The target is a glutathione transferase, or possibly one domain of it. Its site is a stretch of beta strands and neighboring loops, where hydrophobic side chains lie among charged ones.

Target sequence: MRHDAVGTAPYDACMTDLPQPSEASVSSVEIEHRFEAPLAVVWRAWTDPERVSRWWGSDPDGVVTSAELDVRVGGRFEISFRDPSGDAHTSRGEYLRVEEPDVLDFTWSWESEPGAVSRVTVELVGDGDATVMRFVHGELVGVSSHDYAPGWRRTFGKLDAVLADQR

We start from a 65-residue minibinder with two helices: NRKKKESELLGEILYIEVNYGRLLFILAKYLEKGEDKEKTIKAMDIVIERMIKALKIVKERLKEL

Structure prediction before any mutation:
Amino acid sequence: MRHDAVGTAPYDACMTDLPQPSEASVSSVEIEHRFEAPLAVVWRAWTDPERVSRWWGSDPDGVVTSAELDVRVGGRFEISFRDPSGDAHTSRGEYLRVEEPDVLDFTWSWESEPGAVSRVTVELVGDGDATVMRFVHGELVGVSSHDYAPGWRRTFGKLDAVLADQR
Amino acid sequence: NRKKKESELLGEILYIEVNYGRLLFILAKYLEKGEDKEKTIKAMDIVIERMIKALKIVKERLKEL
Repeated sequence: MRHDAVGTAPYDACMTDLPQPSEASVSSVEIEHRFEAPLAVVWRAWTDPERVSRWWGSDPDGVVTSAELDVRVGGRFEISFRDPSGDAHTSRGEYLRVEEPDVLDFTWSWESEPGAVSRVTVELVGDGDATVMRFVHGELVGVSSHDYAPGWRRTFGKLDAVLADQR
Repeated sequence: NRKKKESELLGEILYIEVNYGRLLFILAKYLEKGEDKEKTIKAMDIVIERMIKALKIVKERLKEL
């Protein structure tokens, strides 16, 4: 199954058969990214369902079909989207920390494999009219050996475009 | 403030619950799908240590309320 979401879903077992010089244990994905938008704007892009709907998913031609976010500690989110082939994907989670405008920390799983739960931390720091994000998608050991970094980088590129268009 | 500290305490309690669910998932793979025993034990060790750490944090945050 192919995914274009924020990160990609775990593949079937075929990866376990391949020699992978850098595969030894991907325990986390860490990305630092600069958005050319003020801190409050980036915070809303992560926490407002209408705004999340404009950038969620790594496929540039993908479409969010539903985004439900209850952004509070103990609240849940569920974001569904389709890639251009018509394949549907749903990501889910529960918020563990919500410290506006600086920290968002939540669990993450695919609907198709609900027990495979990982953790995402978003830390935002304002820098004048821009924002620096430290993004960590971790706690993957025992959950997935997939490298989510390329999918997240593509997704953040979509957010860059959305933020530029809102100026 | 007290509301922020209470929210942080709730977040840690929820994280303990998340890790309990992970233990069930890990054990189910071993018992039902024939996952490797050594791999299962290593994954459980990681999750148990996270739970122990979170429990200690909950106790310390309670002292701060």

Every complex here is modeled, and every binding outcome is predicted from those models rather than measured. Each step makes replacements in the best binder so far, which we call the reference.

## Step 1: E8D/V18I/R22E

We begin on helix 1, where E8 lies near the target's like-charged E99, V18 touches its T107, and R22 pairs with its E139. Predicted affinity falls. The binder shifts and D8 pairs with target R97, but the bridge from position 22 is gone. An acid so near target E139 may be unwelcome.

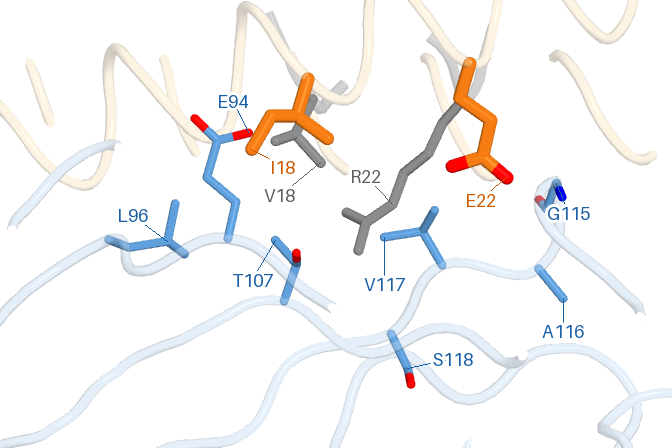
R22E and V18I near target E94, T107 and V117, with old side chains gray, new ones orange and target residues blue. These views use one predicted model apiece and draw its polar contacts as dashes; a bond that most other predictions lack is treated as absent in the text.

## Step 2: L14V/K29R/I57K

L14 rests on target V73, K29 hydrogen-bonds to the backbone of target G142, and I57, on helix 2, has no lasting contact. Predicted affinity rises, and this becomes the reference. V14 now meets target E94 and L96, while R29 and K57 find no regular partner. A better fit against the strands is a plausible cause.

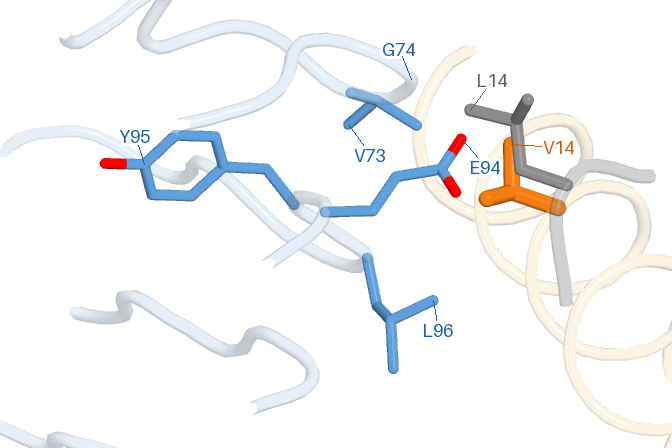
L14V beside target V73, E94 and L96.

## Step 3: V14P/K39R

V14 sits against target E94 and L96, and K39 on helix 2 grazes target Q20. Predicted affinity falls sharply. P14 keeps the same neighbors, but proline lacks a backbone amide hydrogen and probably disturbs helix 1.

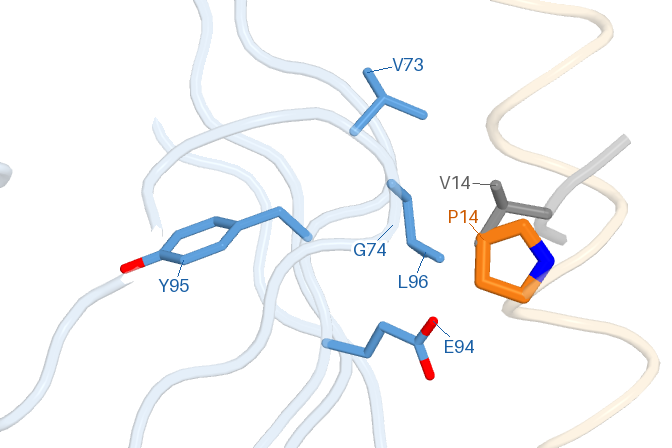
V14P beside target E94 and L96.

## Step 4: L10Q/Y15D/R50K

L10 touches target V73, Y15 lies across target L96, R119 and E139, and R50 pairs with that same glutamate. Here predicted affinity falls steeply, and the binder cannot be placed reliably. Trading an aromatic ring for a negative charge beside target E139 is the likeliest culprit.

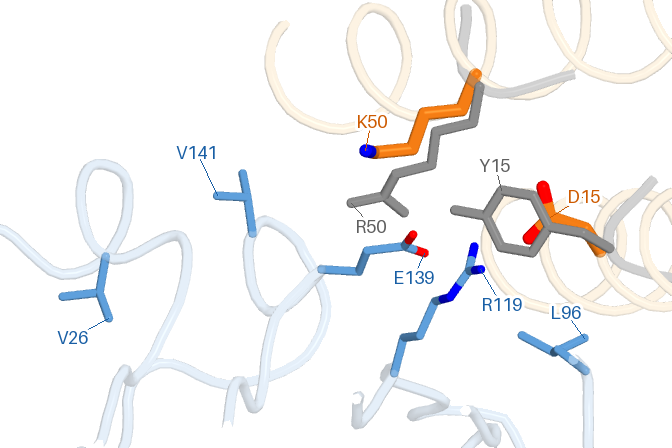
Y15D and R50K with target L96, R119 and E139.

## Step 5: V18Y/R50G

V18 contacts target T107, while R50 bridges to target E139. The result is a large fall in predicted affinity. Y18 reaches further, even hydrogen-bonding to target E139, but G50 loses contact. Glycine may loosen helix 2 as well as removing the bridge.

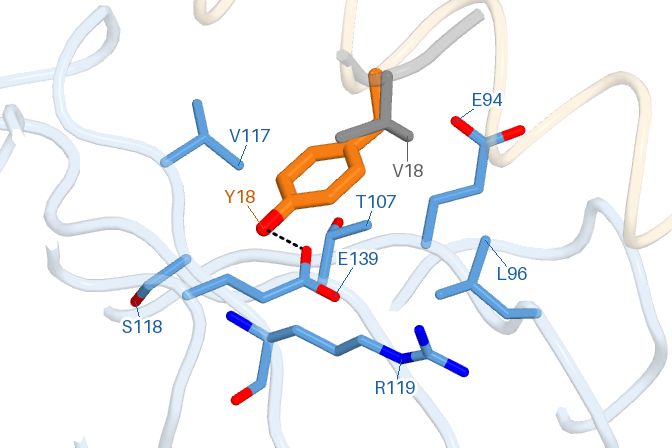
V18Y among target T107, V117, S118 and E139.

## Step 6: K4R/L10F/V14A

K4 brushes target E99, L10 leans on target V73, and V14 covers target E94 and L96. Predicted affinity falls a long way. R4 gains a salt bridge to target E99, yet F10 and A14 hardly reach their partners, suggesting that the lost packing outweighs it.

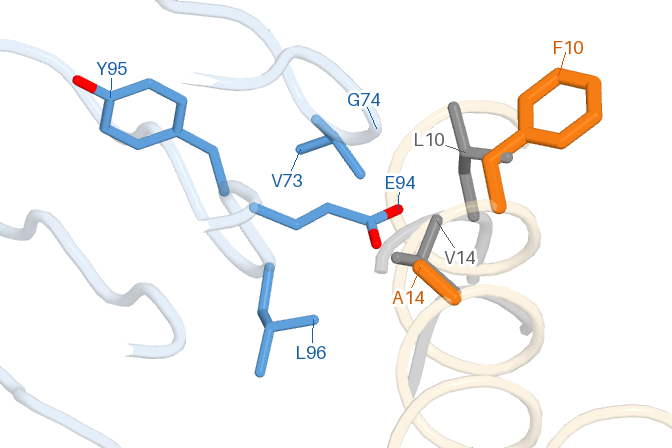
V14A and L10F near target V73, E94 and L96.

## Step 7: V14R/R22V

V14 still touches target E94 and L96. R22 bonds to the backbone of target V117 and pairs with target E139. Predicted affinity rises, so we keep both replacements.

In a shifted pose, R14 stretches along target V73, G74 and L96 and pairs with its E94, while V22 settles on target G115 and V117. Binder K4, S7 and E12 gain polar links to target D102, E99 and R119, respectively. Arginine seems to suit this mixed patch, with a stem for packing and a charged tip, though the two replacements share the credit.

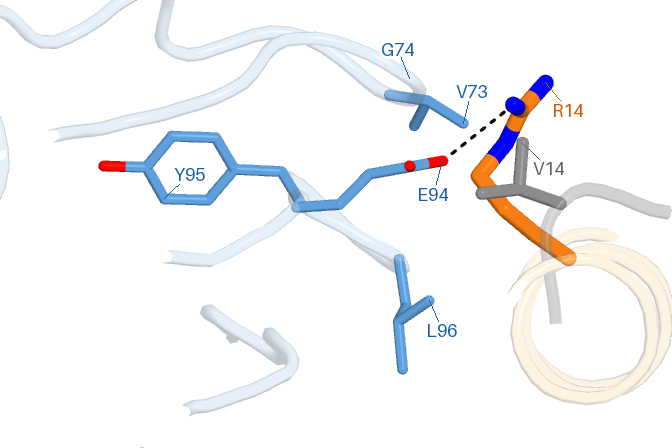
V14R beside target V73, G74, E94 and L96.

## Step 8: S7A/Y15H/F25N

S7 hydrogen-bonds to target E99, Y15 spans target L96, T107, R119 and E139, and F25 lies on the target's loops around L18 and P114. Predicted affinity falls. The binder moves, A7 cannot make serine's bond, and N25 disengages. H15 bonds to target E139 but covers less, so lost aromatic packing probably contributes.

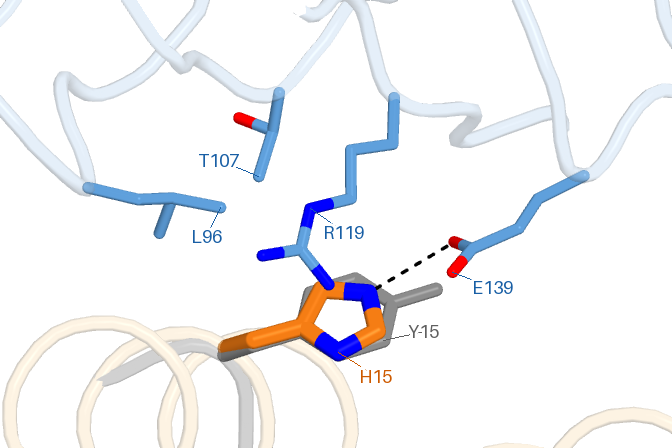
Y15H among target L96, T107, R119 and E139.

## Step 9: E8L/E12Y/K53R

E8 skims target R97, E12 pairs with target R119, and K53 on helix 2 pairs with target E139. We see predicted affinity fall sharply. The pose changes and L8 rests on target R97, but both salt bridges vanish, along with links from binder K4 and S7. The added packing apparently cannot replace them.

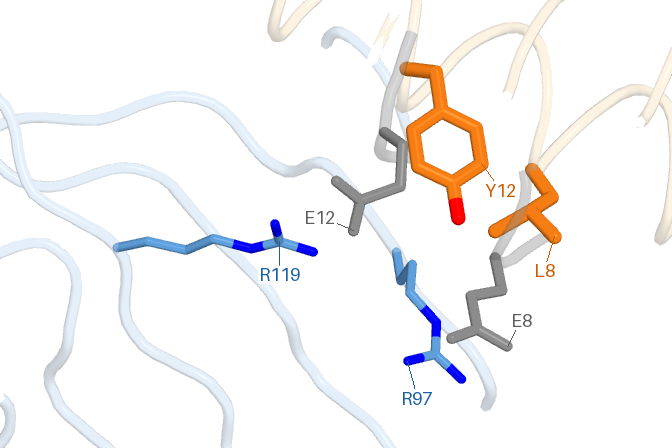
E12Y and E8L with target R97 and R119.

## Step 10: E8D/E35D/K42R

E8 only just reaches target R97. E35, in the binder's loop, touches target L18, and K42 on helix 2 touches target P21. Predicted affinity falls. D8 gains a bridge to target R97 and R42 moves to target Q20, but D35 lets go and binder I26 leaves target P19. Losses along this loop may cancel the gains.

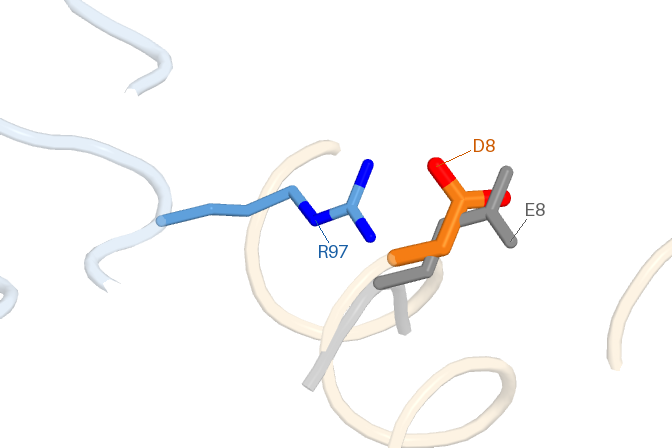
E8D beside target R97.

## Step 11: E12D/V18M/E35M

E12 bridges to target R119, V18 sits on target E94 and T107, and E35 meets target L18. Predicted affinity falls heavily. M18 reaches target V117 and S118, M35 finds target Q20, and the shifted binder loses polar links at positions 4, 7 and 12. Aspartate may be too short, or methionine at 18 too bulky.

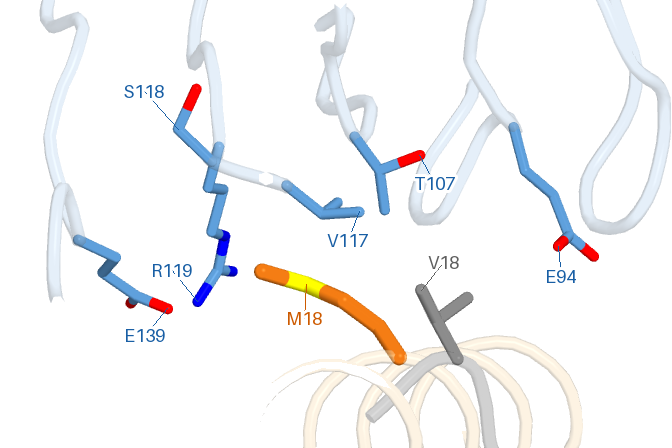
V18M near target T107, V117 and S118.

## Step 12: R14M/A43I

R14 packs along the strands and pairs with target E94, while A43 on helix 2 touches target P19. Predicted affinity falls. M14 retains target V73 and L96 but has no charge for the bridge. I43 adds target L18, yet may crowd its neighbors, since binder I26 and I46 both leave target P19.

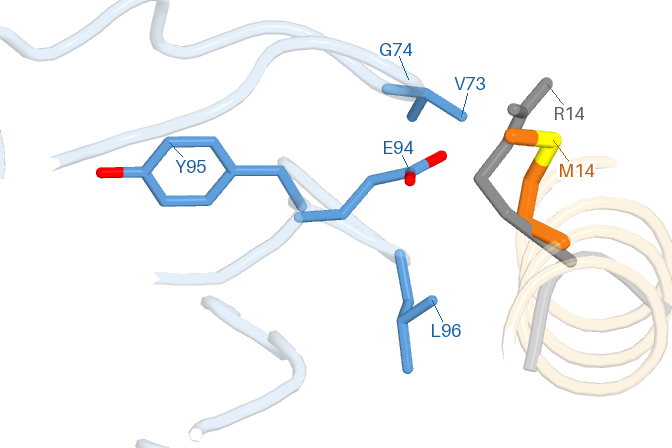
R14M beside target V73, E94 and L96.

## Step 13: K4A/E12Q/K53R

All three original residues form salt bridges: K4 to target E99 and D102, E12 to target R119, and K53 to target E139. The fall in predicted affinity is large. R53 preserves its bridge, whereas A4 loses contact and Q12 merely grazes target R119. That points toward the missing charges on helix 1.

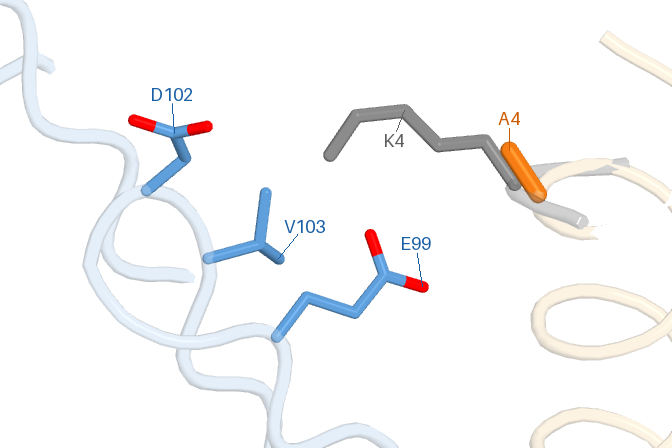
K4A near target E99 and D102.

## Step 14: E17G/I46V/R50K

E17 on helix 1 has no regular partner. On helix 2, I46 lies along target P19, Q20 and P21, and R50 bonds to the backbone of target V117 and V141. Predicted affinity rises, giving us a new reference.

V46 touches target P19 and V141, K50 adds a backbone bond to target E139, and binder Y15 regains its hydrogen bond there. Lysine may fit these backbone oxygens better, although no replacement is tested alone. G17 stays out of contact, leaving its role unexplained.

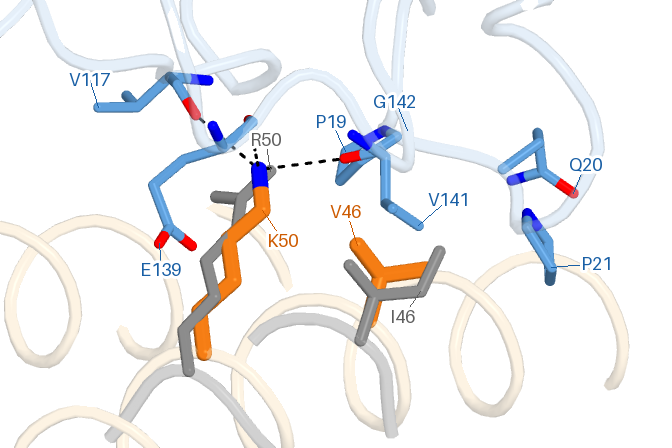
I46V and R50K among target P19, V117, E139 and V141.

## Step 15: R29A/E35K

R29 lightly brushes target D17 and L18, and E35 rests on that leucine. Predicted affinity falls. Neither new side chain holds a contact, and hydrogen bonds from binder Y15 to target E139 and from binder K50 to target V141 disappear. These edge residues may help seat the center.

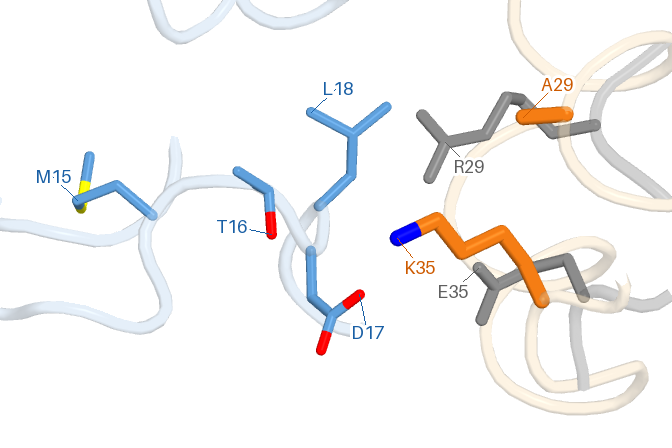
E35K and R29A near target D17 and L18.

## Step 16: S7Q/K39W/K42L

S7 bonds to target E99, while K39 and K42 touch target L18 and P21. Predicted affinity falls steeply. W39 and L42 keep those contacts, and W39 adds target M15, but Q7 makes no hydrogen bond. Binder E8 also loses a bridge to target R97, and Y15 its bond to target E139, so polar losses may be responsible.

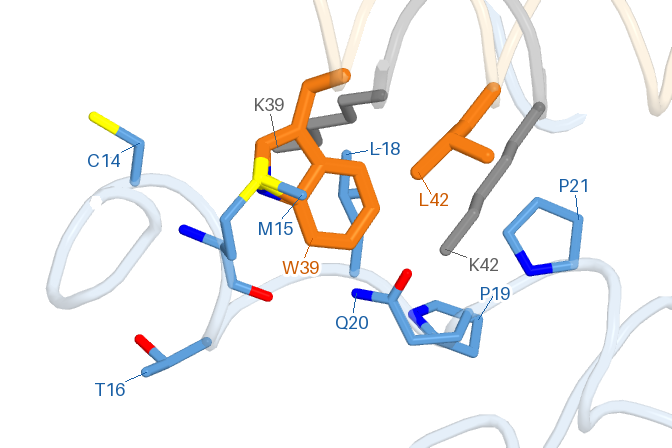
K39W and K42L along target M15, L18 and P21.

## Step 17: K4F/E12K/R29E

K4 pairs with target E99, E12 pairs with target R119, and R29 skims target D17 and L18. Predicted affinity falls drastically, and no dependable pose emerges. Removing one bridging charge and reversing two others probably turns attraction into repulsion.

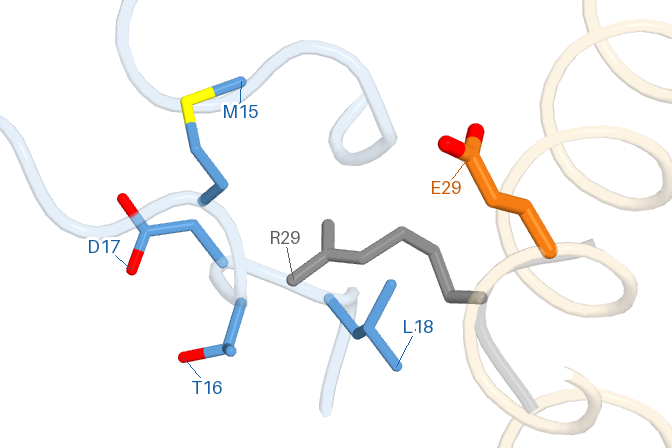
R29E, drawn in the reference's pose, near target D17 and L18.

## What this target wants

The best design is the one from step 14, with predicted affinity far above the start. It carries L14R/E17G/R22V/K29R/I46V/R50K/I57K.

Final sequence: NRKKKESELLGEIRYIGVNYGVLLFILARYLEKGEDKEKTIKAMDVVIEKMIKALKKVKERLKEL

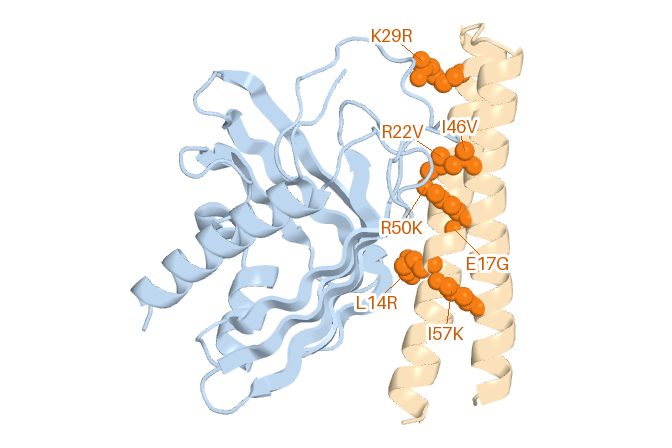
The whole final complex, with the target pale blue, the binder pale orange and side chains that differ from the start as orange spheres.

The predictions favor a first helix that matches the target's polar pattern: lysine at 4 and serine at 7 for target E99, glutamate at 12 for target R119, and arginine at 14 for target E94 and its hydrophobic neighbors. For packing, they favor tyrosine at 15, compact valines at 18 and 22, and phenylalanine at 25. On helix 2, they favor small side chains at 43 and 46 against target P19, with lysines at 50 and 53 around target E139.

Because the replacements come in groups, these preferences are inferences. The models argue against proline or alanine at binder position 14, larger residues at 18, glycine at 50, acids at 15 or 22, and giving up glutamate at 12. Above all, they favor new contacts that leave the existing polar network largely in place.